Mutational trials on a nanobody designed against a barstar-domain protein

Target sequence: MTHSERDGELTVDLRGAAVGTLEDFWDAVAAPCALPGWFGRNLDAWADALNGGGVSAVVDGHTLVVHADRRGLFAGDRPEARALAAVFEEGRHRLVVHPEGG

Starting nanobody sequence: QVQLQESGGGLVQPGGSLRLSCAASGFTFSDAHMSWVRQAPGEGREWVSSIRAGGGRTFYAKSVKGRFTIARDNVKNTLYLLMDSLKSDDTAVYYCAKRSTDGGQPDISWGQGTQVTVSS

Predicted starting complex, target first:
């Protein structure tokens, strides 16, 4: 997992990371997004952070772009992955799920 | 100066209900995103619920969703947390928090807290 900041974008690259559950997703984004210790670790909390603001200065100051593989959490058509994608779709932040690295 | 005054806490039996209030002054309340955050003895702070300024969209922690309701009265400049079906795990100090994204920095102001104790 890697991340970078460039021209108002914060890129978090989860490709190759073991992200099998929403819990793994929260663990993976916590540091790059500077999420506070009181972050609620559910989809409501994520929507609050991304689209409501006032949770993380890093998220508020950037357009977050998360890259993921079609593996683990994002394999197939899991309801929790669809719900996560829907949170990104509400606002400016992006989730990019890449085809399996064939 | 931002001032947040919580009230309405107390001792209640499991299954009981409480309404917390947070009186706000020193800022344009209707423009602020507001949250409740709680802290149980010996624990870190835990987010409970938020309400947006705009459309009034609400968000809840998994542990309280379906039992708690966040509400705001922009005429009285008051934030509420309606707590139903209380459990011993809800015992905590509950803090009102003003959130702002002005200038890309979170500007969080905290109240002093109100104690909620759920005990049989």
């Amino acid at each position: 997992m890697t991340h970078s900041e460039r021209d108002g974008e914060l890129t978090v690259d989860l490709r190759g990371a073991a992200v099998g559950t929403l819990e793994d997703f929260w663990d993976a984004v916590a540091a790059p997004c500077a999420l506070p210790g009181w972050f609620g670790r559910n989809l409501d909390a994520w929507a609050d952070a991304l689209n409501g603001g006032g949770v993380s200065a890093v998220v508020d100051g950037h357009t977050l772009v998360v890259h993921a593989d079609r593996r683990g959490l994002f394999a197939g058509d899991r309801p929790e992955a669809r719900a996560l994608a829907a949170v990104f779709e509400e606002g400016r932040h992006r989730l990019v799920v890449h085809p399996e690295g064939g | 100066q931002v001032q947040l005054q919580e009230s309405g806490g107390g001792l209640v039996q499991p299954g009981g209900s409480l309404r917390l209030s947070c009186a706000a002054s020193g800022f344009t309340f209707s423009d602020a995103h507001m949250s409740w955050v709680r802290q149980a003895p010996g624990e870190g702070r835990e987010w409970v619920s938020s309400i947006r300024a705009g459309g009034g969209r609400t968000f809840y922690a998994k542990s309280v969703k379906g039992r708690f309701t966040i509400a705001r009265d922009n005429v009285k400049n008051t934030l509420y947390l309606l707590m139903d079906s209380l459990k011993s795990d809800d015992t905590a100090v509950y803090y009102c928090a003003k959130r702002s994204t002005d200038g890309g920095q979170p500007d969080i102001s905290w109240g002093q807290g109100t104690q909620v104790t759920v005990s049989s």

The target is a barstar (barnase inhibitor) domain-containing protein from Streptomycetaceae. Its site combines an acidic helical face bearing Asp44 and Asp48, a glycine-rich stretch from Gly52 to Ala57, and a loop carrying Trp38, with Asp60 and Glu90 nearby. The binder is a 120-residue nanobody that uses framework residues as well as its three complementarity-determining regions (CDRs). Numbering is sequential along each chain and follows no antibody scheme.

Each trial mutates the best design so far, called the parent, and is compared with it. All structures and outcomes here are computed predictions, and none has been checked by experiment.

Trial 1 changes arginine 52 to histidine in CDR2 and arginine 99 to glutamine in CDR3. Binder Arg52 hydrogen-bonds to the backbone of target Asn51 and rests against Gly52, while binder Arg99 forms a salt bridge with target Asp48, hydrogen-bonds to the Gly53 backbone and touches Gly54. After these mutations, the binder shows a large predicted loss in affinity. No reliable complex emerges. Removing two positive charges beside an acidic surface may be responsible, but their effects cannot be separated.

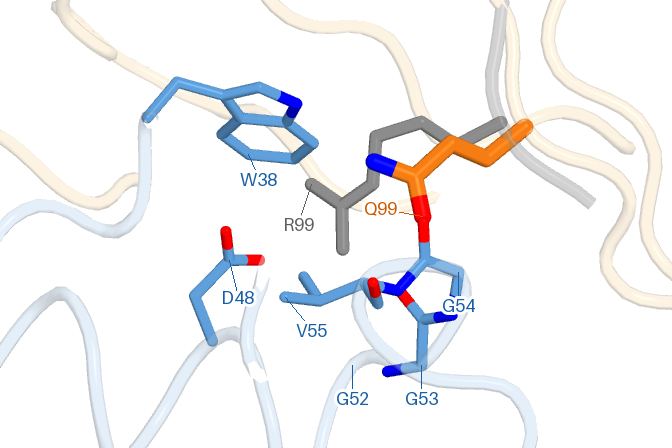
Arginine 99 to glutamine, overlaid on the parent's pose near target Asp48 and Gly53, with the old side chain gray, the new one orange and target residues blue. The close-ups each come from a single predicted structure, whose polar contacts are dashed; the text follows the consensus of the predictions, so the two can differ.

Trial 2 changes serine 50 to glutamine and arginine 52 to tyrosine, both in CDR2. The serine hydrogen-bonds to target Asp48, and the arginine meets Asn51 and Gly52. The variant is predicted to underperform the parent badly. Its placement is uncertain; possibly glutamine is too long to reproduce the serine's bond.

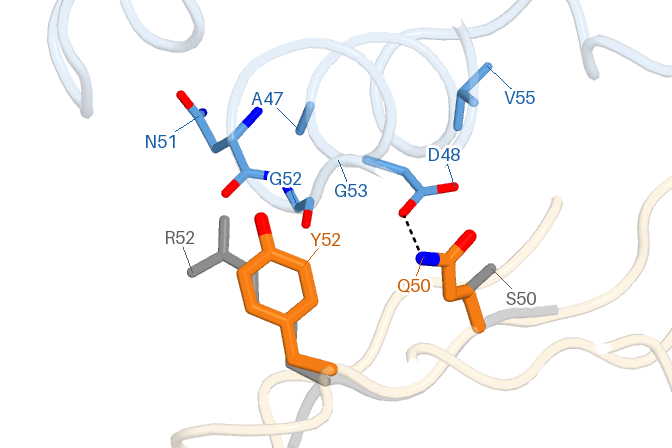
Serine 50 to glutamine and arginine 52 to tyrosine, near target Asp48, Asn51 and Gly52.

Trial 3 changes histidine 33 to glutamate in CDR1 and serine 50 to tyrosine. The original residues hydrogen-bond to the target's Gly52 backbone and Asp48, respectively. Judged against the parent, the pair confers greatly diminished predicted binding. No dependable pose results, and either an added negative charge near target Asp48 or crowding by the ring could be the cause.

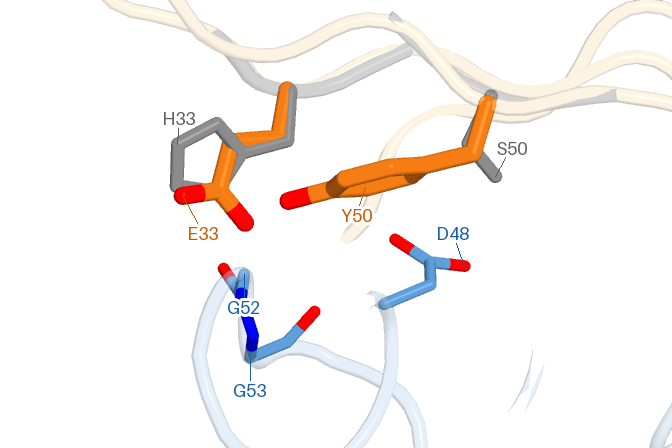
Histidine 33 to glutamate and serine 50 to tyrosine, overlaid on the parent's pose near target Asp48, Gly52 and Gly53.

Trial 4 changes proline 106 to glutamine in CDR3, where the proline lies against target Gly54, Ser56 and Ala57. In the prediction, this variant performs far worse than the parent. It cannot be placed with confidence. A flexible polar side chain probably suits this patch of small residues less well than a nonpolar one.

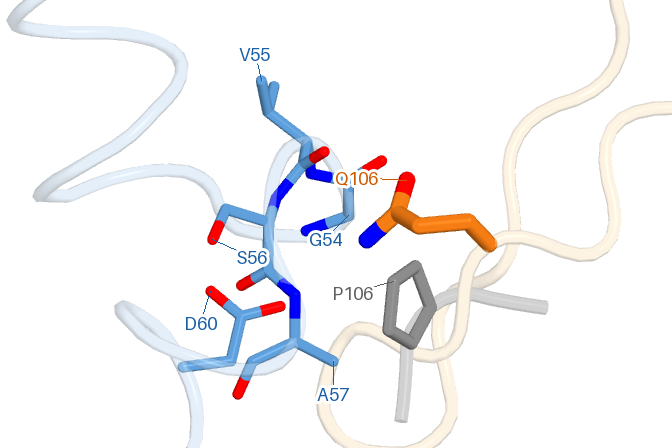
Proline 106 to glutamine, near target Gly54, Val55, Ser56 and Ala57.

Trial 5 changes threonine 58 to isoleucine in CDR2 and arginine 99 to histidine. The threonine only grazes target Asp44, whereas the arginine pairs with Asp48. With both swapped in, the nanobody ends up a much weaker predicted binder. The new contacts are unresolved, but histidine, shorter and mostly neutral, is unlikely to preserve the salt bridge.

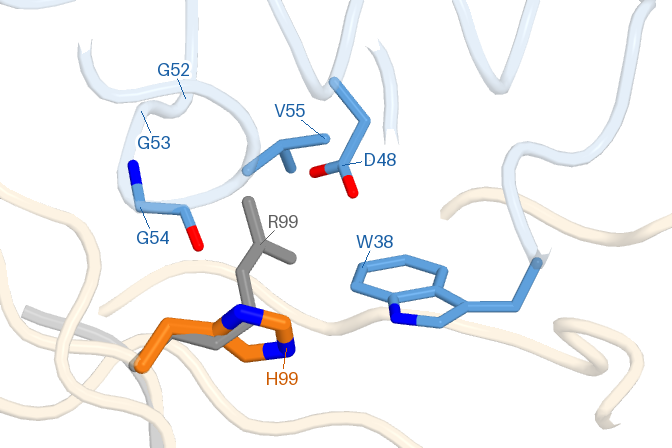
Arginine 99 to histidine, near target Trp38, Asp48 and Gly53.

Trial 6 changes phenylalanine 59 to lysine in CDR2. The ring lies across target Asp44, Ala47 and Asp48. After this mutation, computed affinity falls far below the parent's, and no clear binding mode remains. Although lysine might seem a natural partner for two aspartates, this part of the helix appears to prefer a broad nonpolar cover.

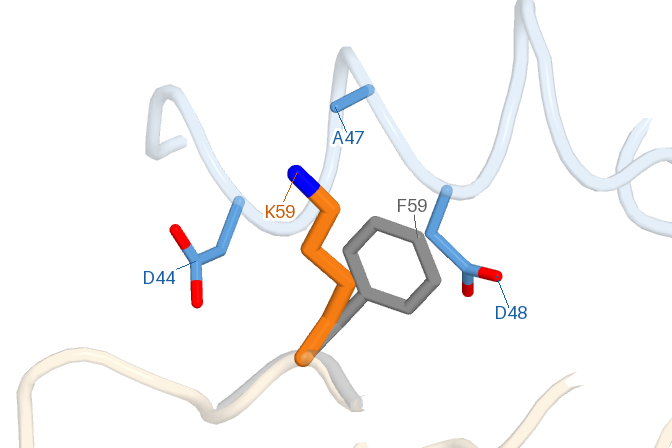
Phenylalanine 59 to lysine, overlaid on the parent's pose near target Asp44, Ala47 and Asp48.

Trial 7 changes arginine 99 to histidine and isoleucine 108 to tyrosine, both in CDR3. The arginine bridges to target Asp48, and the isoleucine leans on Trp38. The modelled binder underperforms the parent by a wide margin and has no settled position. Loss of the salt bridge could suffice, so little can be inferred about the tyrosine.

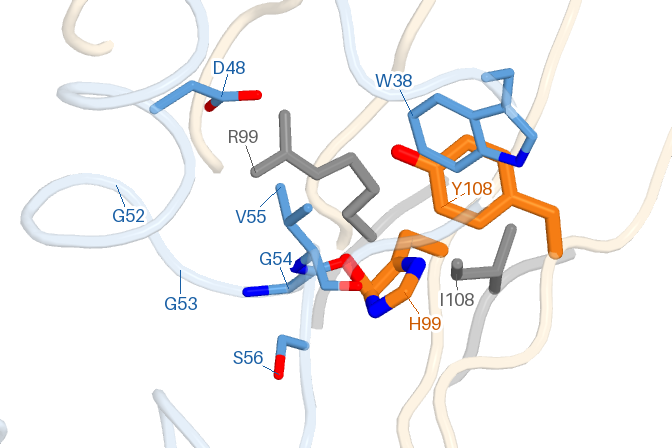
Arginine 99 to histidine and isoleucine 108 to tyrosine, near target Trp38, Asp48 and Gly54.

Trial 8 changes glycine 104 to leucine and isoleucine 108 to phenylalanine in CDR3. The glycine brushes target Ala57, Asp60 and Gly61, and the isoleucine contacts Trp38. Relative to the parent, these mutations confer much poorer predicted binding. The complex is poorly defined; both add bulk, and replacing glycine may also restrict the loop's shape.

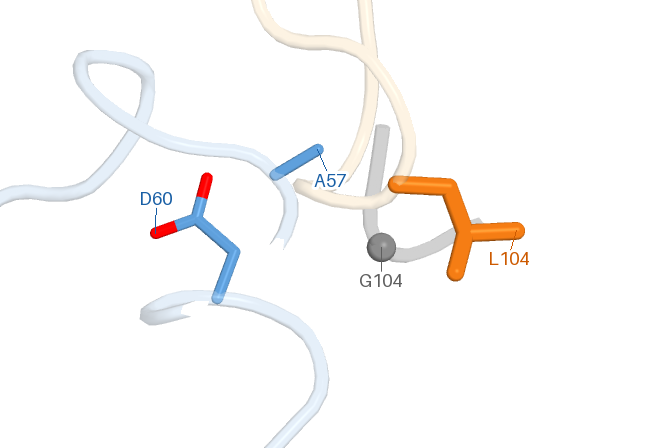
Glycine 104 to leucine, overlaid on the parent's pose near target Ala57 and Asp60.

Trial 9 changes arginine 57 to tyrosine in CDR2, where the arginine forms a salt bridge with target Glu90. The variant is predicted to perform on par with the parent, which is retained. The tyrosine finds no lasting contact, and binder His33 replaces binder Arg52 in packing against target Gly52. The salt bridge seems dispensable, perhaps because water competes well for these charges.

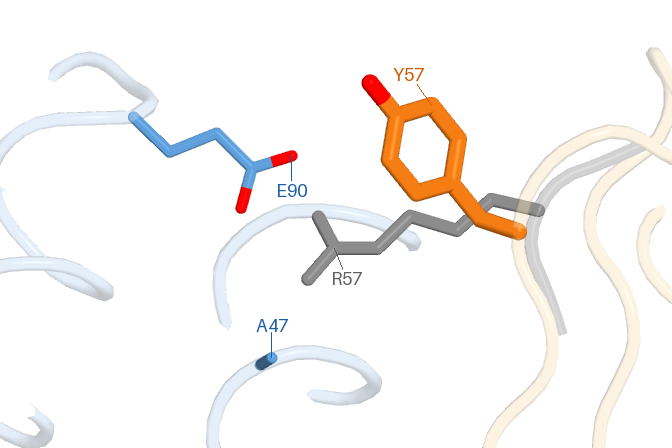
Arginine 57 to tyrosine, near target Ala47 and Glu90.

Trial 10 changes arginine 99 to serine, altering only the residue that engages target Asp48, Gly53 and Gly54. With serine swapped in, the nanobody is expected to bind far more weakly. No trustworthy pose is found. This isolates the importance of binder Arg99, whose charge and reach serine presumably cannot replace.

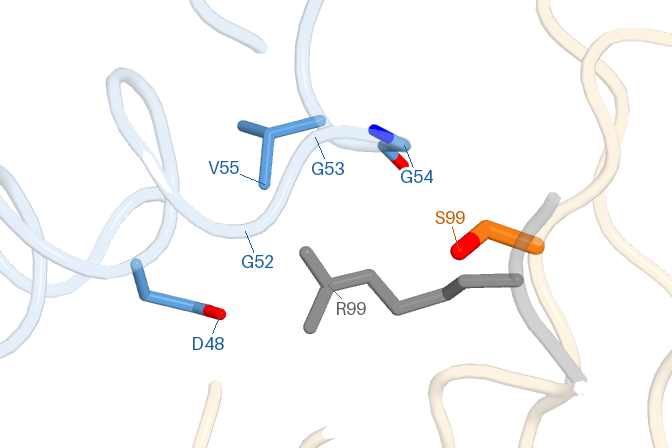
Arginine 99 to serine, overlaid on the parent's pose near target Asp48, Gly53 and Gly54.

Trial 11 changes arginine 99 to aspartate, reversing the charge that faces target Asp48. After the mutation, predicted affinity drops steeply relative to the parent. The bound arrangement is uncertain, but repulsion between carboxylates would plausibly compound the loss of the salt bridge.

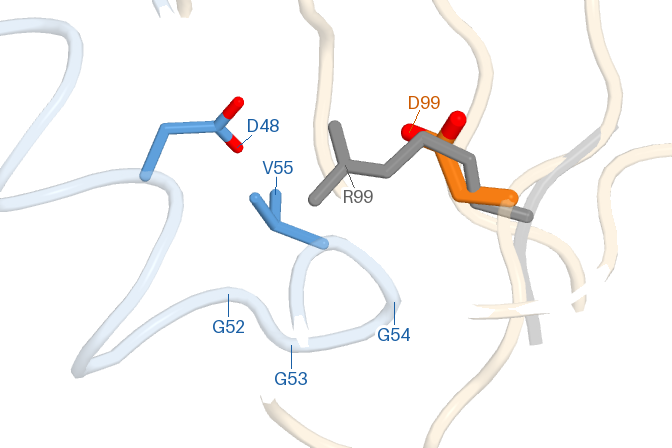
Arginine 99 to aspartate, overlaid on the parent's pose near target Asp48, Gly53 and Gly54.

Trial 12 changes arginine 57 to histidine and phenylalanine 59 to lysine. The arginine pairs with target Glu90, and the ring covers Asp44, Ala47 and Asp48. The variant is computed to underperform the parent severely and yields no convincing complex. The lysine is the likelier cause, since it produces a large loss alone in trial 6.

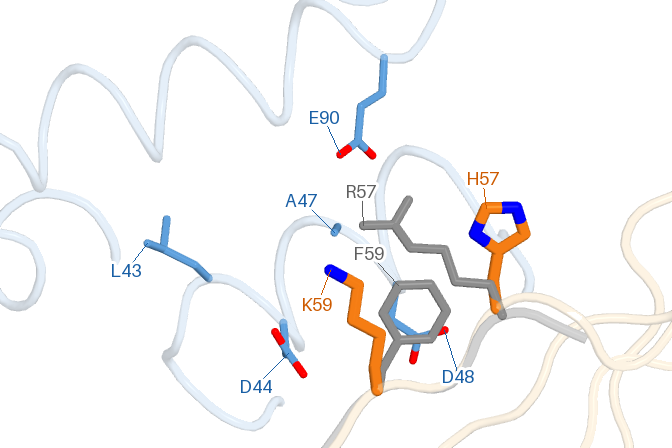
Arginine 57 to histidine and phenylalanine 59 to lysine, overlaid on the parent's pose near target Asp44, Asp48 and Glu90.

Trial 13 changes arginine 52 to tyrosine and, in CDR3, threonine 101 to isoleucine. The arginine meets target Asn51 and Gly52, while the threonine has no consistent partner. Judged against the parent, the pair confers improved predicted binding, and both mutations are carried forward. Binder Tyr52 hydrogen-bonds to the backbones of target Asn51 and Gly52 and lies against the latter, and binder Ile101 touches target Asp60. Binder His33 gains packing against target Gly52, while binder Arg99 loses its packing against target Gly54. A flat ring may suit the backbone that glycine leaves exposed, although neither mutation is isolated. Tolerance of tyrosine here also points to the glutamine as the problem in trial 2.

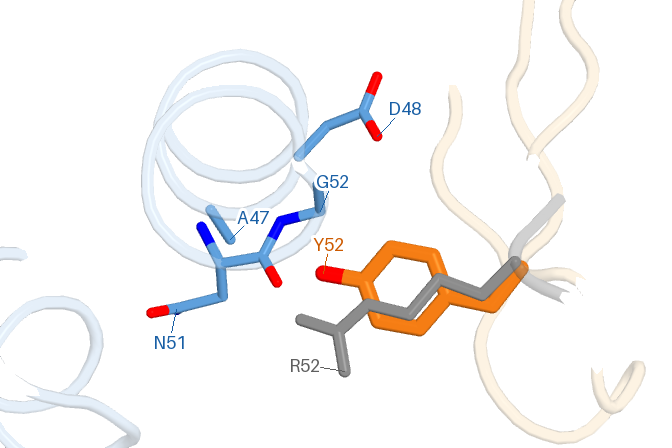
Arginine 52 to tyrosine, near target Asp48, Asn51 and Gly52.

Trial 14 changes arginine 99 to alanine. In this parent, the arginine forms its salt bridge with target Asp48 and hydrogen-bonds to the backbones of Asp48 and Gly53. The variant performs far worse than the parent in the prediction and cannot be positioned reliably. A methyl group can supply none of these bonds, which probably explains the loss.

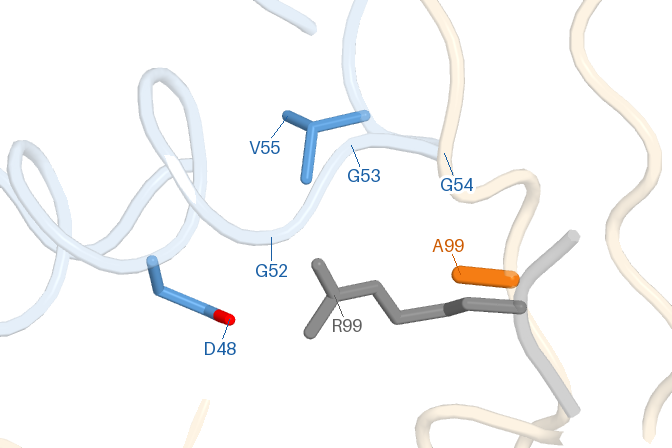
Arginine 99 to alanine, overlaid on the parent's pose near target Asp48 and Gly53.

Trial 15 changes tyrosine 52 to phenylalanine and proline 106 to leucine. The tyrosine bonds to the target backbone at Asn51 and Gly52, and the proline lies along target Gly54 to Ala57. With both swapped in, the nanobody ends up a stronger predicted binder and becomes the parent. Binder Phe52 makes no hydrogen bonds to the target but fits against its Asp48, Asn51 and Gly52, and binder Leu106 covers target Gly54 and Val55. Binder Arg99 regains target Gly54, and binder Ile101 reaches target Ala57. Better nonpolar packing is a reasonable explanation, though the credit cannot be divided.

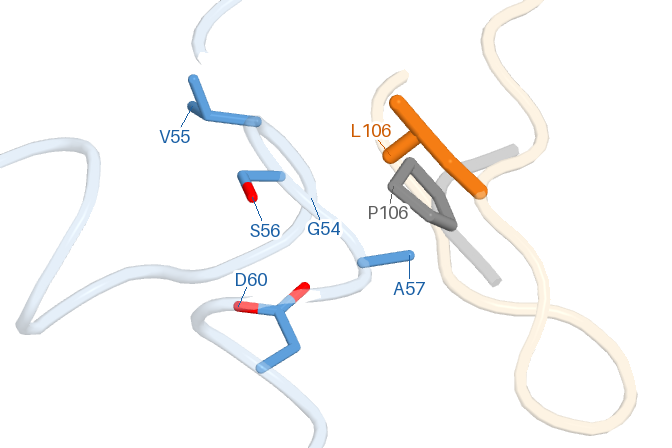
Proline 106 to leucine, near target Gly54, Val55, Ser56 and Ala57.

Trial 16 changes isoleucine 101 to threonine, restoring the starting residue. The isoleucine sits against target Ala57 and Asp60. After this mutation, the binder shows a predicted gain in affinity, and the threonine is kept. It now hydrogen-bonds to target Asp60, a bond absent from the starting design, and a hydroxyl probably suits that carboxylate better than a hydrocarbon does. The isoleucine may therefore have been a passenger in trial 13, though its surroundings have since changed.

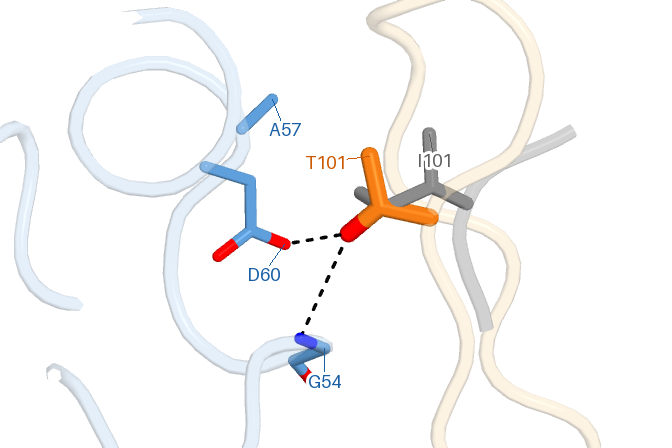
Isoleucine 101 to threonine, near target Gly54, Ala57 and Asp60.

Trial 17 changes phenylalanine 59 to arginine and isoleucine 108 to methionine. The ring spans target Asp44, Ala47 and Asp48, and the isoleucine adjoins Trp38. The variant is predicted to underperform the parent greatly, with no well-defined interface. This agrees with the poor showing of a positive charge at binder position 59 in trial 6, although the methionine may contribute.

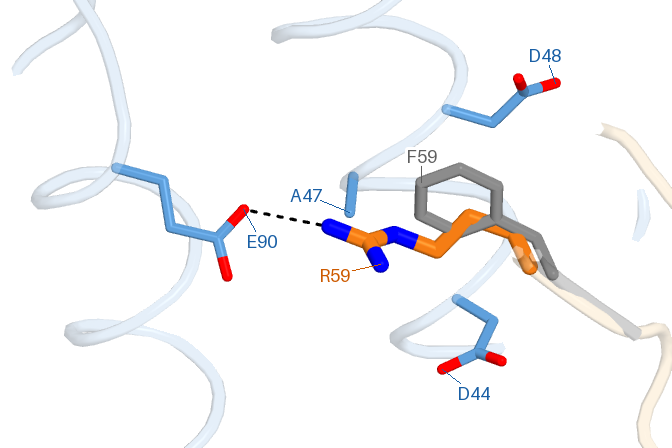
Phenylalanine 59 to arginine, near target Asp44, Ala47, Asp48 and Glu90.

Trial 18 changes threonine 101 to asparagine and glutamine 105 to isoleucine in CDR3. The threonine hydrogen-bonds to target Asp60, and the glutamine just skims Ala57. Compared with the parent, the pair confers diminished predicted binding. The asparagine makes only glancing contact with target Gly52, Gly54 and Asp60, and the isoleucine has no stable partner, although binder Leu106 gains contact with target Ala57. The missing hydrogen bond is a plausible cause.

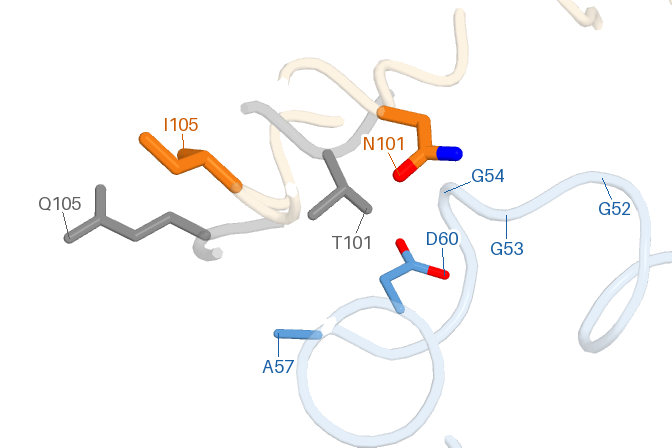
Threonine 101 to asparagine and glutamine 105 to isoleucine, near target Gly54, Ala57 and Asp60.

Trial 19 changes serine 50 to histidine and phenylalanine 52 to tyrosine. The serine hydrogen-bonds to target Asp48, and the ring rests on Asp48, Asn51 and Gly52. With these swapped in, the nanobody is expected to be a far weaker binder. Its contacts cannot be assigned. Because tyrosine is accommodated in trial 13, the bulkier residue at binder position 50 is the main suspect.

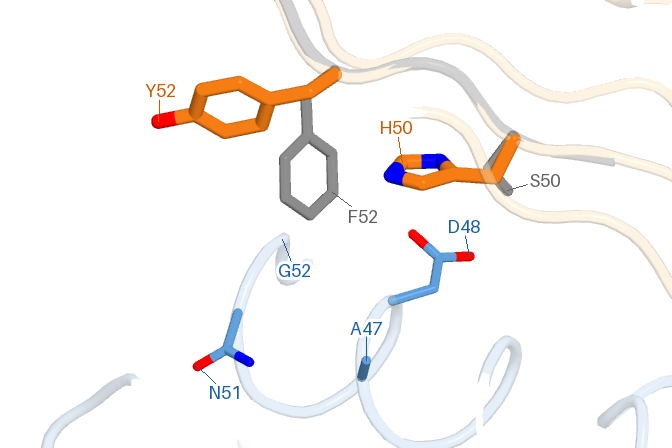
Serine 50 to histidine and phenylalanine 52 to tyrosine, overlaid on the parent's pose near target Asp48, Asn51 and Gly52.

The best design overall comes from trial 16: QVQLQESGGGLVQPGGSLRLSCAASGFTFSDAHMSWVRQAPGEGREWVSSIFAGGGRTFYAKSVKGRFTIARDNVKNTLYLLMDSLKSDDTAVYYCAKRSTDGGQLDISWGQGTQVTVSS

It differs from the start only by arginine 52 to phenylalanine and proline 106 to leucine. It is predicted to bind far better, and its interface is modelled with confidence.

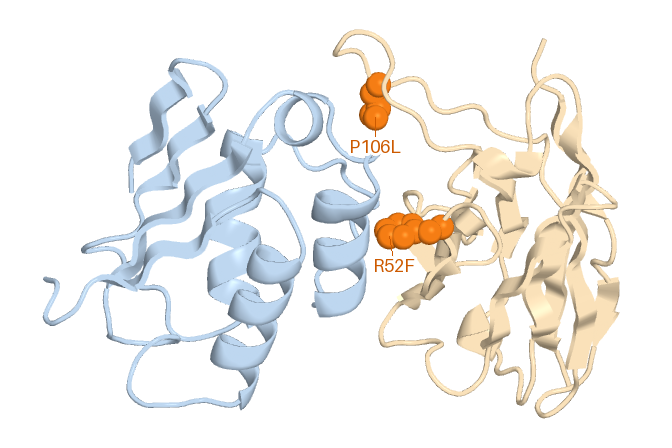
The final complex, with the target pale blue, the binder pale orange and the side chains that differ from the start as orange spheres.

The predictions favor a binder organized around target Asp48, with binder Arg99 supplying a salt bridge, Ser50 a hydrogen bond and Phe59 an aromatic cover. They also favor an aromatic ring at binder position 52 against target Asn51 and Gly52, a nonpolar residue at 106 against target Gly54 and Val55, and threonine at 101 to bond with target Asp60. The gains at 52 and 106 are seen only in paired mutations.

Several other contacts persist without being tested individually. Binder Trp47, Ile108 and Trp110 give target Trp38 hydrophobic partners, and binder His33 bonds to the backbone of target Gly52. The backbone of binder Tyr60 bonds to target Asn42 and Asp44, and binder Lys65 pairs with the same aspartate. The bridge from binder Arg57 to target Glu90 appears optional.

On the binder, the predictions argue against replacing Arg99, putting a positive charge at 59 or placing glutamine at 106, and, on evidence from paired mutations alone, against enlarging Ser50. Acidic as this site is, they favor positive charge only where it is precisely placed, with close nonpolar packing over the helix and the glycine-rich stretch.